The target is a DUF3764 domain-containing protein from an unclassified Synechococcus.

Target sequence: MLTHIVTFDLAVPYSQWLEGFDAHAAKRTEFGITTVFRGKAADADDKVCVILQAEPGVLERFMEASAEAMKDAGHKPETTQVKVYTA

Starting nanobody, numbered sequentially along the chain: QVQLVETGGGLVQTGGSLRLSCKASGRTSSIVLMGWFRQAPGKERDFVAKIIRYGDDTTYADSVKGRFTISRDNASNMVYLLMNNLKPEDTAVYYCAARTLYLAGSGDDRDGLYWGQGTQVTVSS

A model of the two together, with the target as the first chain:
Amino acid sequence: MLTHIVTFDLAVPYSQWLEGFDAHAAKRTEFGITTVFRGKAADADDKVCVILQAEPGVLERFMEASAEAMKDAGHKPETTQVKVYTA
Amino acid sequence: QVQLVETGGGLVQTGGSLRLSCKASGRTSSIVLMGWFRQAPGKERDFVAKIIRYGDDTTYADSVKGRFTISRDNASNMVYLLMNNLKPEDTAVYYCAARTLYLAGSGDDRDGLYWGQGTQVTVSS
Repeated sequence: MLTHIVTFDLAVPYSQWLEGFDAHAAKRTEFGITTVFRGKAADADDKVCVILQAEPGVLERFMEASAEAMKDAGHKPETTQVKVYTA
Repeated sequence: QVQLVETGGGLVQTGGSLRLSCKASGRTSSIVLMGWFRQAPGKERDFVAKIIRYGDDTTYADSVKGRFTISRDNASNMVYLLMNNLKPEDTAVYYCAARTLYLAGSGDDRDGLYWGQGTQVTVSS
């Protein structure tokens, strides 16, 4: 089980990104992905933190299966940072 | 911004071996997958091998299974391709690729895909 701490900046309002993120919650659960946290920086509306737990390789498979459905880019990919932890 | 630089290409005889290296730099913390593609003259870019950044999952094209081995060193942001028993049909420019993590509300997988400039591998008879 890996814990992924993901941070990135937004190109869209937080509420718009959040709607898209929450709309995929059922599919994340189907793949075995647990969302531990999703939110924004306390002092900025355009900085996001998401904490996800999944077995190795699960997030990659989810991204491959979801590519068509997740076309609306609210996320600035050049700002993404990922830190990975295990218990 | 991820930058990828390949090294280790060259001329080798049939049956020989080469080891390609790829170093990732820049915003590497978001990389979840790295791999190799190749493009022979007059052909499309073909998948060769990929490896996940965290875990042991590897995938190979059928044409290279049993001959090529992909590996990684996460501490140095390196991925390697060990190519054994090389054949003239392996002649191509080999490209390193990296995929960064996208979450819901993100674009398709092409937005997170980065390419190196390539390294030439030539296998002579």

All structures and changes in binding described here came from prediction, not from experiment.

The first step changed the binder's Ser29 to Tyr in CDR1 and Asp109 to Leu in CDR3. Neither old residue had known partners, because the starting design could not be placed reliably on the target. The pair was predicted to impair binding. The variant's position was just as uncertain, so no contacts explained the loss.

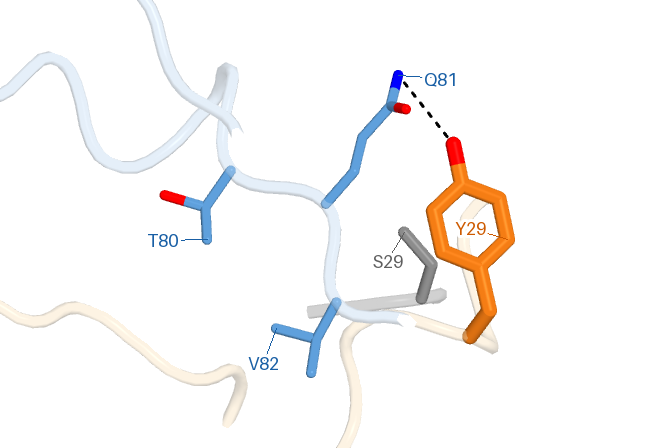
Ser29 to Tyr with the target's Thr80, Gln81 and Val82, showing the old side chain in gray, the new one in orange and target residues in blue. Throughout, dashed lines are the polar contacts of just the one model drawn; the text follows the consensus of the predictions, so the two can differ.

Again from the starting design, the next step made two CDR3 substitutions, Arg99 to Ile and Tyr102 to Ser. The result was a predicted loss. Removing a positive charge and an aromatic ring left the binding mode unresolved.

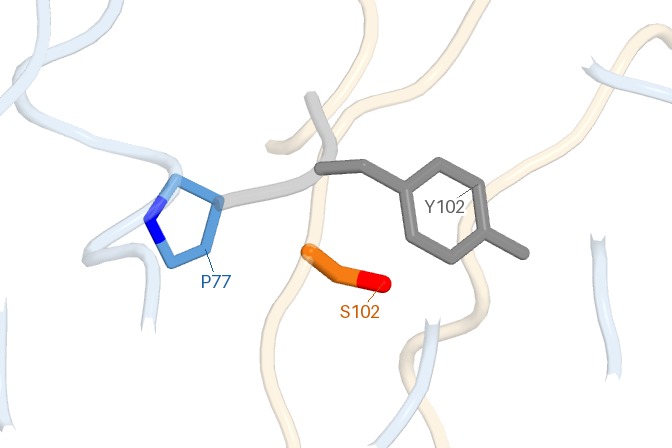
Tyr102 to Ser with the target's Pro77, the old binder laid onto the new pose.

Tyr102 to Glu was then combined with Gly107 to Ala, also in CDR3. Predicted binding was essentially unchanged. The model did now settle on a pose, in which Glu102 lay against the target's Met63 and hydrogen-bonded to His75, while Ala107 grazed that histidine. These contacts brought no clear advantage, and the starting design remained the running best.

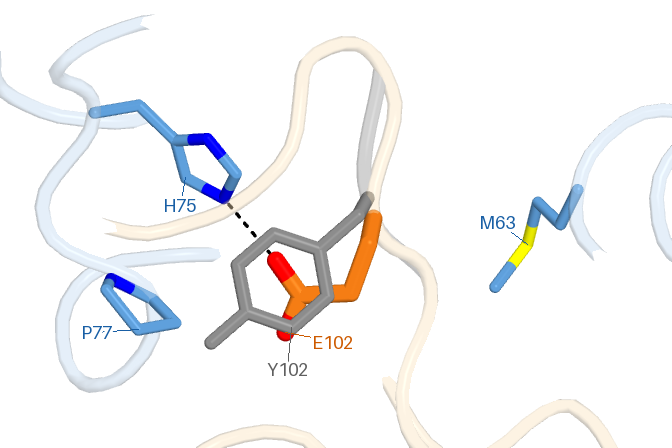
Tyr102 to Glu with the target's Met63, His75 and Pro77.

The fourth step paired Ser30 to Arg in CDR1 with Tyr102 to Leu, both at positions still without defined contacts. This was computed to be unfavorable. No dependable pose emerged to show which substitution was responsible.

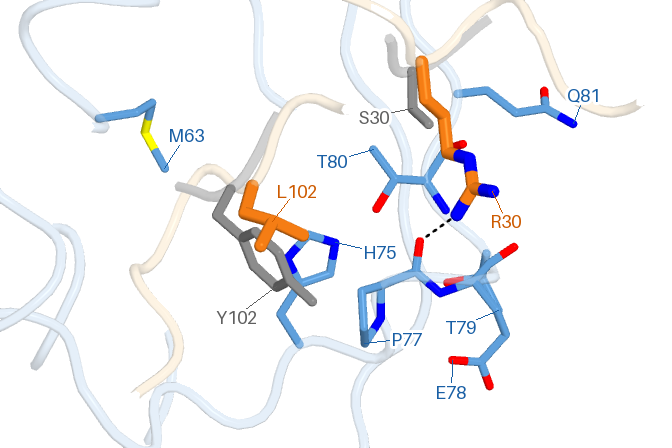
Tyr102 to Leu and Ser30 to Arg with the target's Met63, His75 and Pro77 through Gln81.

Tyr54 to Met in CDR2 came next, together with Asp108 to Ile in CDR3. Exchanging these residues for nonpolar ones was predicted to destabilize the complex. With neither parent nor variant reliably docked, the cause stayed unknown.

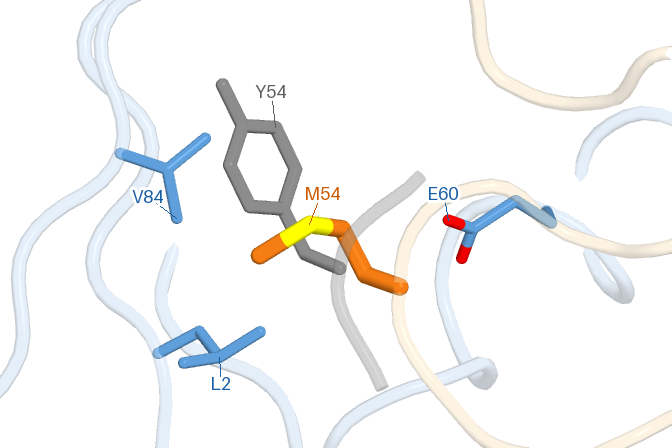
Tyr54 to Met with the target's Leu2, Glu60 and Val84.

The sixth step applied two conservative substitutions to the starting design, Lys50 to Arg in CDR2 and Tyr102 to Phe. They gave a large predicted gain, and the variant became the running best. In its well-defined pose, Arg50 formed a salt bridge with the target's helical Glu64, and Phe102 nestled among the target's Met63, Met70, Lys71, Asp72 and His75. Arginine's broad charged group suits a carboxylate, and a ring without a hydroxyl suits methionine neighbors. Either could have helped, since the two arrived together.

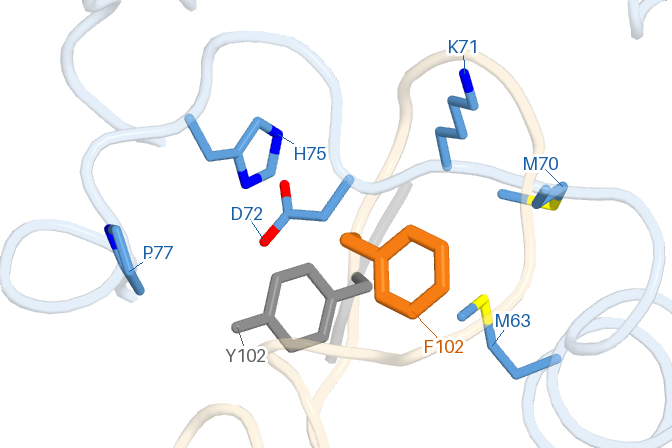
Tyr102 to Phe with the target's Met63, Met70, Lys71, Asp72, His75 and Pro77.

On this new background, Ser29 to Ala was tested with Arg50 to Ser. Ser29 had rested against the target's Val82, in a strand, and hydrogen-bonded to its backbone, while Arg50 had paired with Glu64. Binding was predicted to be severely impaired, and the pose became uncertain. Alanine has no hydroxyl, and serine is too short and uncharged to replace arginine, so two polar anchors were probably removed at once.

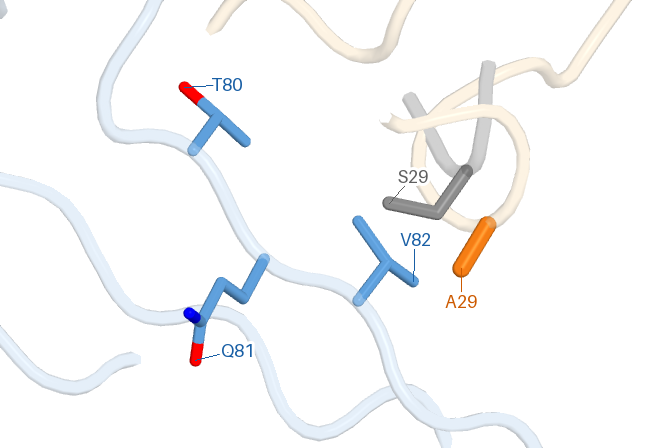
Ser29 to Ala with the target's Thr80, Gln81 and Val82.

The eighth step changed only Phe102 to Leu, replacing the ring that lay between the target's two methionines and His75. A predicted loss followed. Leu102 kept Met63 and His75 and reached Pro77, but gave up Met70, Lys71 and Asp72. Elsewhere, the binder's Arg27 let go of the target's Glu78, and its Ile52 left the target's Gly57. Being nonpolar was apparently not enough here, and the broad aromatic face seemed to fill the site better.

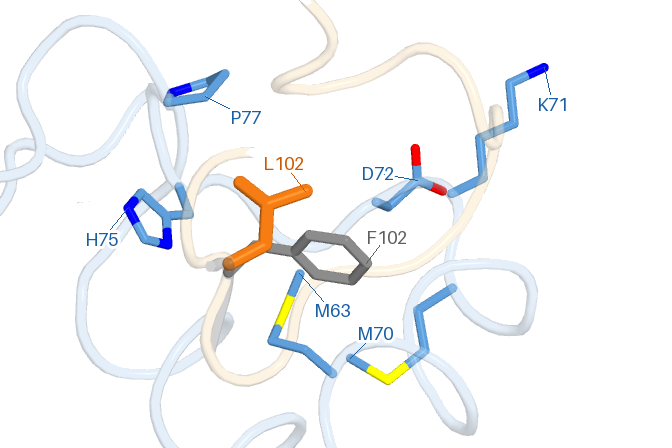
Phe102 to Leu with the target's Met63, Met70, Lys71, Asp72, His75 and Pro77.

Four substitutions were then made together: Val32 to Leu in CDR1, and Phe102 to Tyr, Gly105 to Pro and Gly107 to Asp in CDR3. Val32 had sat against the target's Glu60 and Met63, and Phe102 in its methionine-lined site. Both glycines had brushed the target's Lys71, with Gly105 also near Gly20, Met70 and Ala73. The set was computed to be strongly unfavorable and left no reliable pose. Added bulk, a new hydroxyl or a less flexible loop might each have contributed.

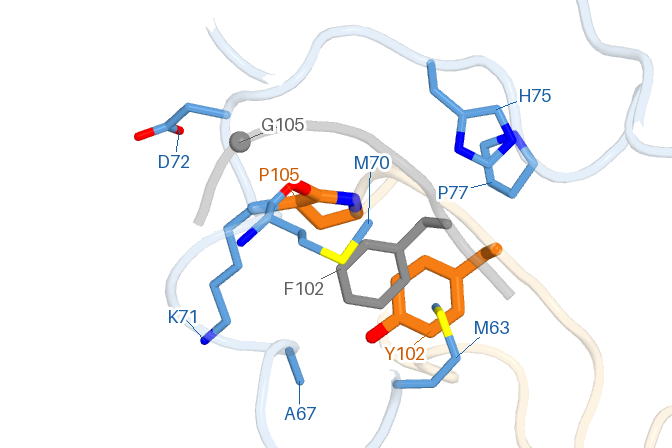
Phe102 to Tyr and Gly105 to Pro with the target's Met63, Ala67, Met70, Lys71, Asp72, His75 and Pro77.

The tenth step was Tyr54 to Trp alone. The tyrosine had touched the target's Leu2, Pro56, Glu60 and Val84, and its backbone had hydrogen-bonded to Gly57 and Glu60. The substitution was predicted to destabilize the complex greatly, and the variant could not be placed with confidence. The larger double ring may not have fitted a space that accommodated tyrosine.

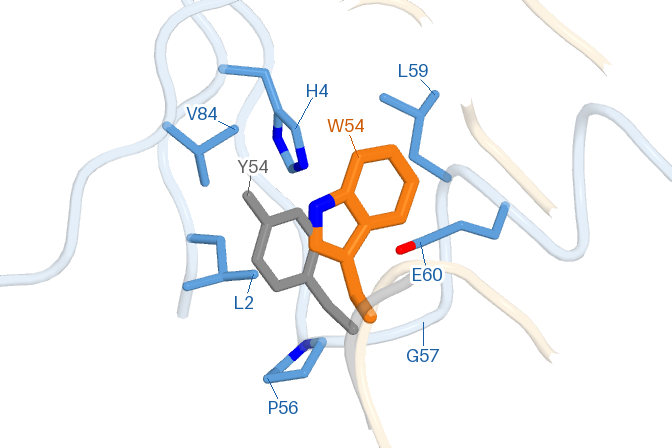
Tyr54 to Trp with the target's Leu2, His4, Pro56, Gly57, Leu59, Glu60 and Val84, the variant laid onto the earlier design's pose.

Next came Leu101 to Trp in CDR3, where the leucine had contacted a nonpolar patch formed by the target's Val6, Leu59 and Met63. This was predicted to impair binding. Trp101 kept all three partners and added the target's Leu52, Thr80 and Val82, while the binder's Arg27 reached Thr79. However, the binder's Leu103 lost its packing against the target's Phe21 and Val50 and its backbone hydrogen bond to Trp17. The ring seemed to win its extra surface at a neighbor's expense.

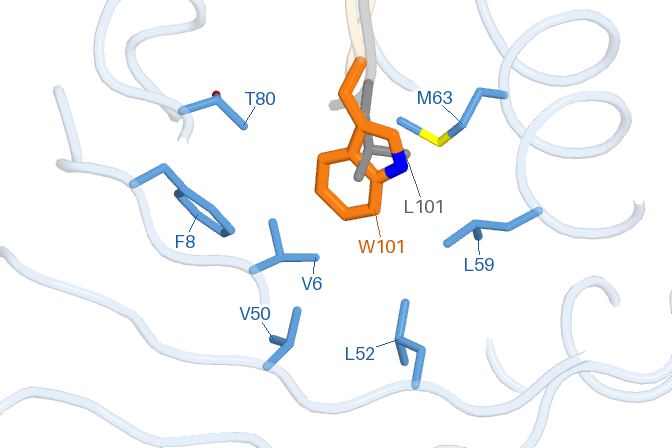
Leu101 to Trp with the target's Val6, Phe8, Val50, Leu52, Leu59, Met63 and Thr80.

The twelfth step combined Tyr54 to Ser with Gly107 to Asn. Tyr54 had spanned the target's Leu2, Pro56, Glu60 and Val84, whereas Gly107 had only skimmed Lys71. The predicted loss was large, with no trustworthy pose. Serine could hardly cover the same surface as the ring, although Asn107 may have shared the blame.

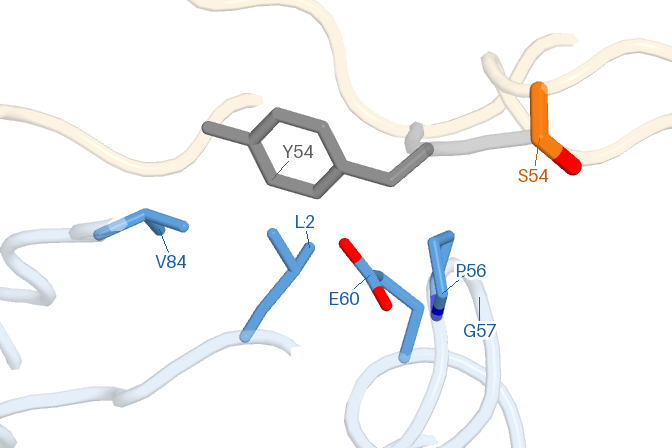
Tyr54 to Ser with the target's Leu2, Pro56, Gly57, Glu60 and Val84.

Ser29 to Arg was then tried with Asp57 to Asn in CDR2. The serine had bonded to the backbone of the target's Val82, and the aspartate had formed a salt bridge with the target's Arg61. The computed effect was highly unfavorable, and the binding mode was again unresolved. Asparagine lacks the charge for that bridge, and arginine may have been too long to sit beside the strand, but their effects could not be separated.

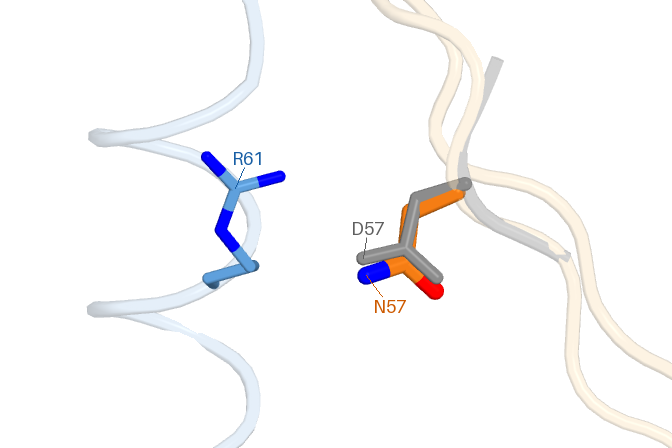
Asp57 to Asn with the target's Arg61, the variant laid onto the earlier design's pose.

The fourteenth step changed the binder's Ile52 to Leu in CDR2, where it had lain against the target's Gly57 and Glu60, near the start of a helix. This was predicted to improve binding, and Leu52 joined Arg50 and Phe102 in the running best. Leucine touched the same two residues, and the binder's Tyr54 actually lost both backbone hydrogen bonds, so the contacts did not explain the gain. Moving the side-chain branch farther from the backbone may have eased the fit.

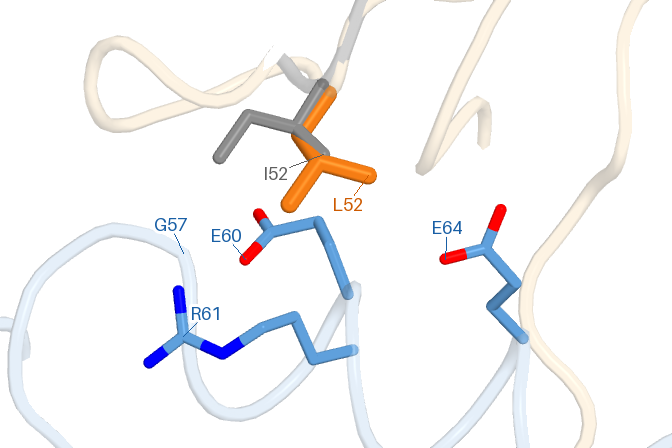
Ile52 to Leu with the target's Gly57, Glu60, Arg61 and Glu64.

Arg50 to Lys and Leu52 to Ile then restored two starting residues, at the positions facing the target's Glu64 and its Gly57 and Glu60, respectively. Together they were predicted to destabilize the complex markedly. Lys50 kept the salt bridge, but Ile52 moved to the target's Pro56, and in CDR1 Ser29 lost Val82 and Leu33 lost Glu64. New CDR3 contacts with the target's Met63, Met70 and Val82 did not compensate. The loss exceeded the earlier difference between isoleucine and leucine, suggesting that arginine offered something beyond its charge.

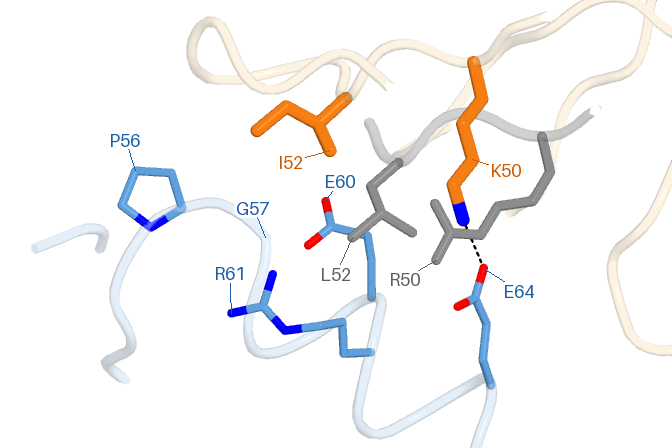
Leu52 to Ile and Arg50 to Lys with the target's Pro56, Gly57, Glu60, Arg61 and Glu64.

The sixteenth step paired Ser29 to Asn, at the contact with the target's Val82, with Leu52 to Ile, beside the target's Gly57 and Glu60. It produced a large predicted loss. Yet both new residues kept their predecessors' contacts, the binder's Tyr54 regained its backbone hydrogen bonds, and its Leu103 formed one to the target's His75. The contacts offered no explanation, though the size of the loss hinted that Asn29 added to the cost of Ile52.

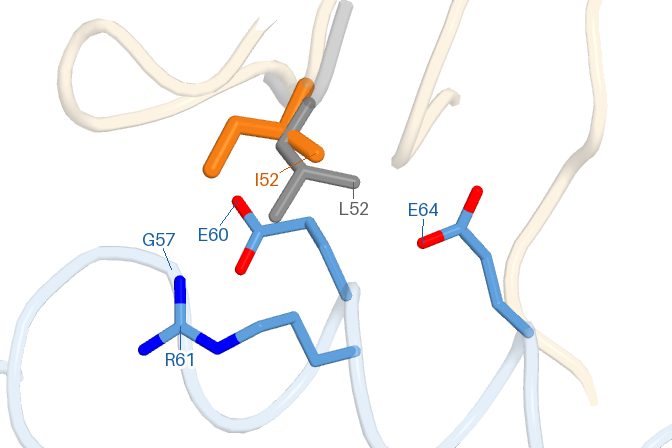
Leu52 to Ile with the target's Gly57, Glu60, Arg61 and Glu64.

The following step made four CDR3 substitutions: Arg99 to Lys, Leu101 to Trp, Leu103 to Arg and Gly105 to Pro. Arg99 had grazed the target's Ala67, and Leu101 had covered Val6, Leu59 and Met63. Leu103 had packed against the target's Val6, Phe8, Phe21 and Val50, while Gly105 had made backbone hydrogen bonds with Asp72 and Ala73. The combination was predicted to improve binding greatly and became the running best.

The pose shifted. Trp101 extended the leucine's contacts to the target's Thr80 and Val82, Phe102 gained Phe8 and Thr80, and Ala104 moved from Trp17 and Phe21 to Lys71. The other new residues touched the target only lightly: Lys99 at Glu64 and Ala67, Arg103 at Ala67 and Pro77, and Pro105 at Glu68 and Lys71. Since Trp101 alone had been unfavorable in prediction, the gain probably depended on a rearranged loop in which the two rings shared the nonpolar surface that Leu103 had partly occupied. No single substitution could be credited.

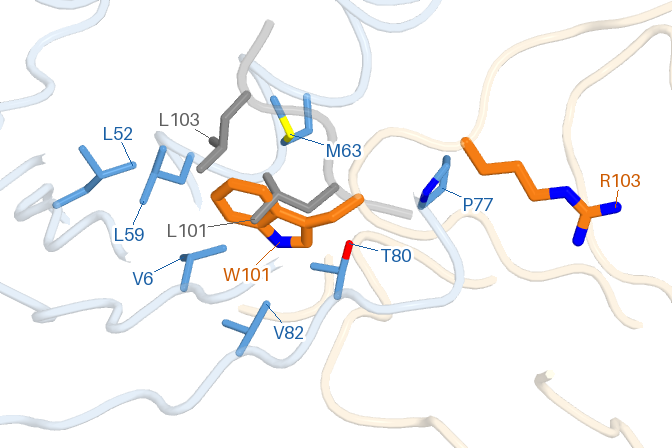
Leu101 to Trp and Leu103 to Arg with the target's Val6, Leu52, Leu59, Met63, Pro77, Thr80 and Val82.

The eighteenth step changed Phe102 to Tyr, at a ring now surrounded by the target's Phe8, Met63, Met70, His75, Pro77 and Thr80. The added hydroxyl was computed to be unfavorable. Tyr102 kept these partners except Met63, and the binder's Ala104 lost Lys71, although Arg27 gained a hydrogen bond to the backbone of the target's Thr80. The hydroxyl probably sat poorly in these largely nonpolar surroundings, so phenylalanine stayed.

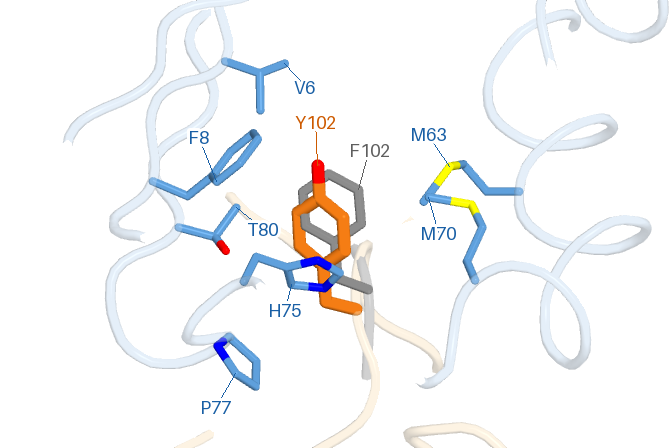
Phe102 to Tyr with the target's Val6, Phe8, Met63, Met70, His75, Pro77 and Thr80.

The best design overall came from the seventeenth step and carried Arg50, Leu52, Lys99, Trp101, Phe102, Arg103 and Pro105. It had a confidently modelled interface and a large predicted gain over the start.

Final sequence: QVQLVETGGGLVQTGGSLRLSCKASGRTSSIVLMGWFRQAPGKERDFVARILRYGDDTTYADSVKGRFTISRDNASNMVYLLMNNLKPEDTAVYYCAAKTWFRAPSGDDRDGLYWGQGTQVTVSS

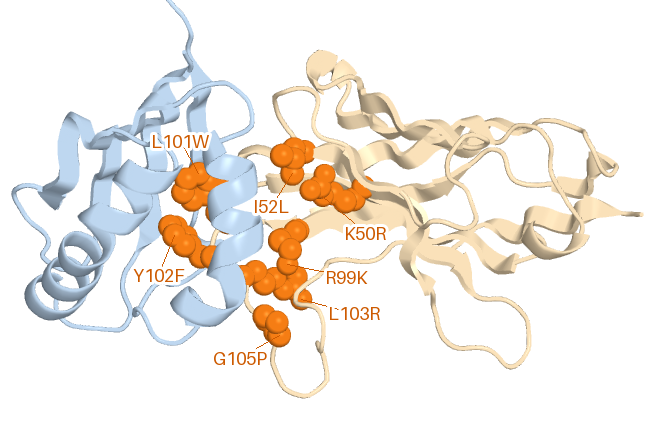
The whole final complex, with the target in pale blue, the binder in pale orange and side chains that differ from the start as orange spheres.

For this target, the predictions favored two adjacent CDR3 rings on the nonpolar surface around its Met63. Phenylalanine at binder position 102, reaching the target's Phe8, Met70 and Pro77, was preferred to both leucine and tyrosine. Tryptophan at 101 covered the target's Val6, Leu59 and Val82, but was favored only alongside the other loop substitutions.

Around this core, the favored binder met the target's Glu64 with Arg50 and its Arg61 with Asp57, placed leucine rather than isoleucine at 52, and kept Tyr54 against the target's Leu2, Pro56 and Val84. In CDR1, Ser29 and Arg27 bonded to the target's backbone at Val82 and Glu78, supported by packing from Ser30, Val32 and Leu33. The predictions argued against enlarging Tyr54 to tryptophan, and against variants that shrank it, replaced Ser29 or removed either salt bridge, although these latter changes were tested only in combination. Extra contacts or hydrogen bonds did not by themselves signal a predicted gain.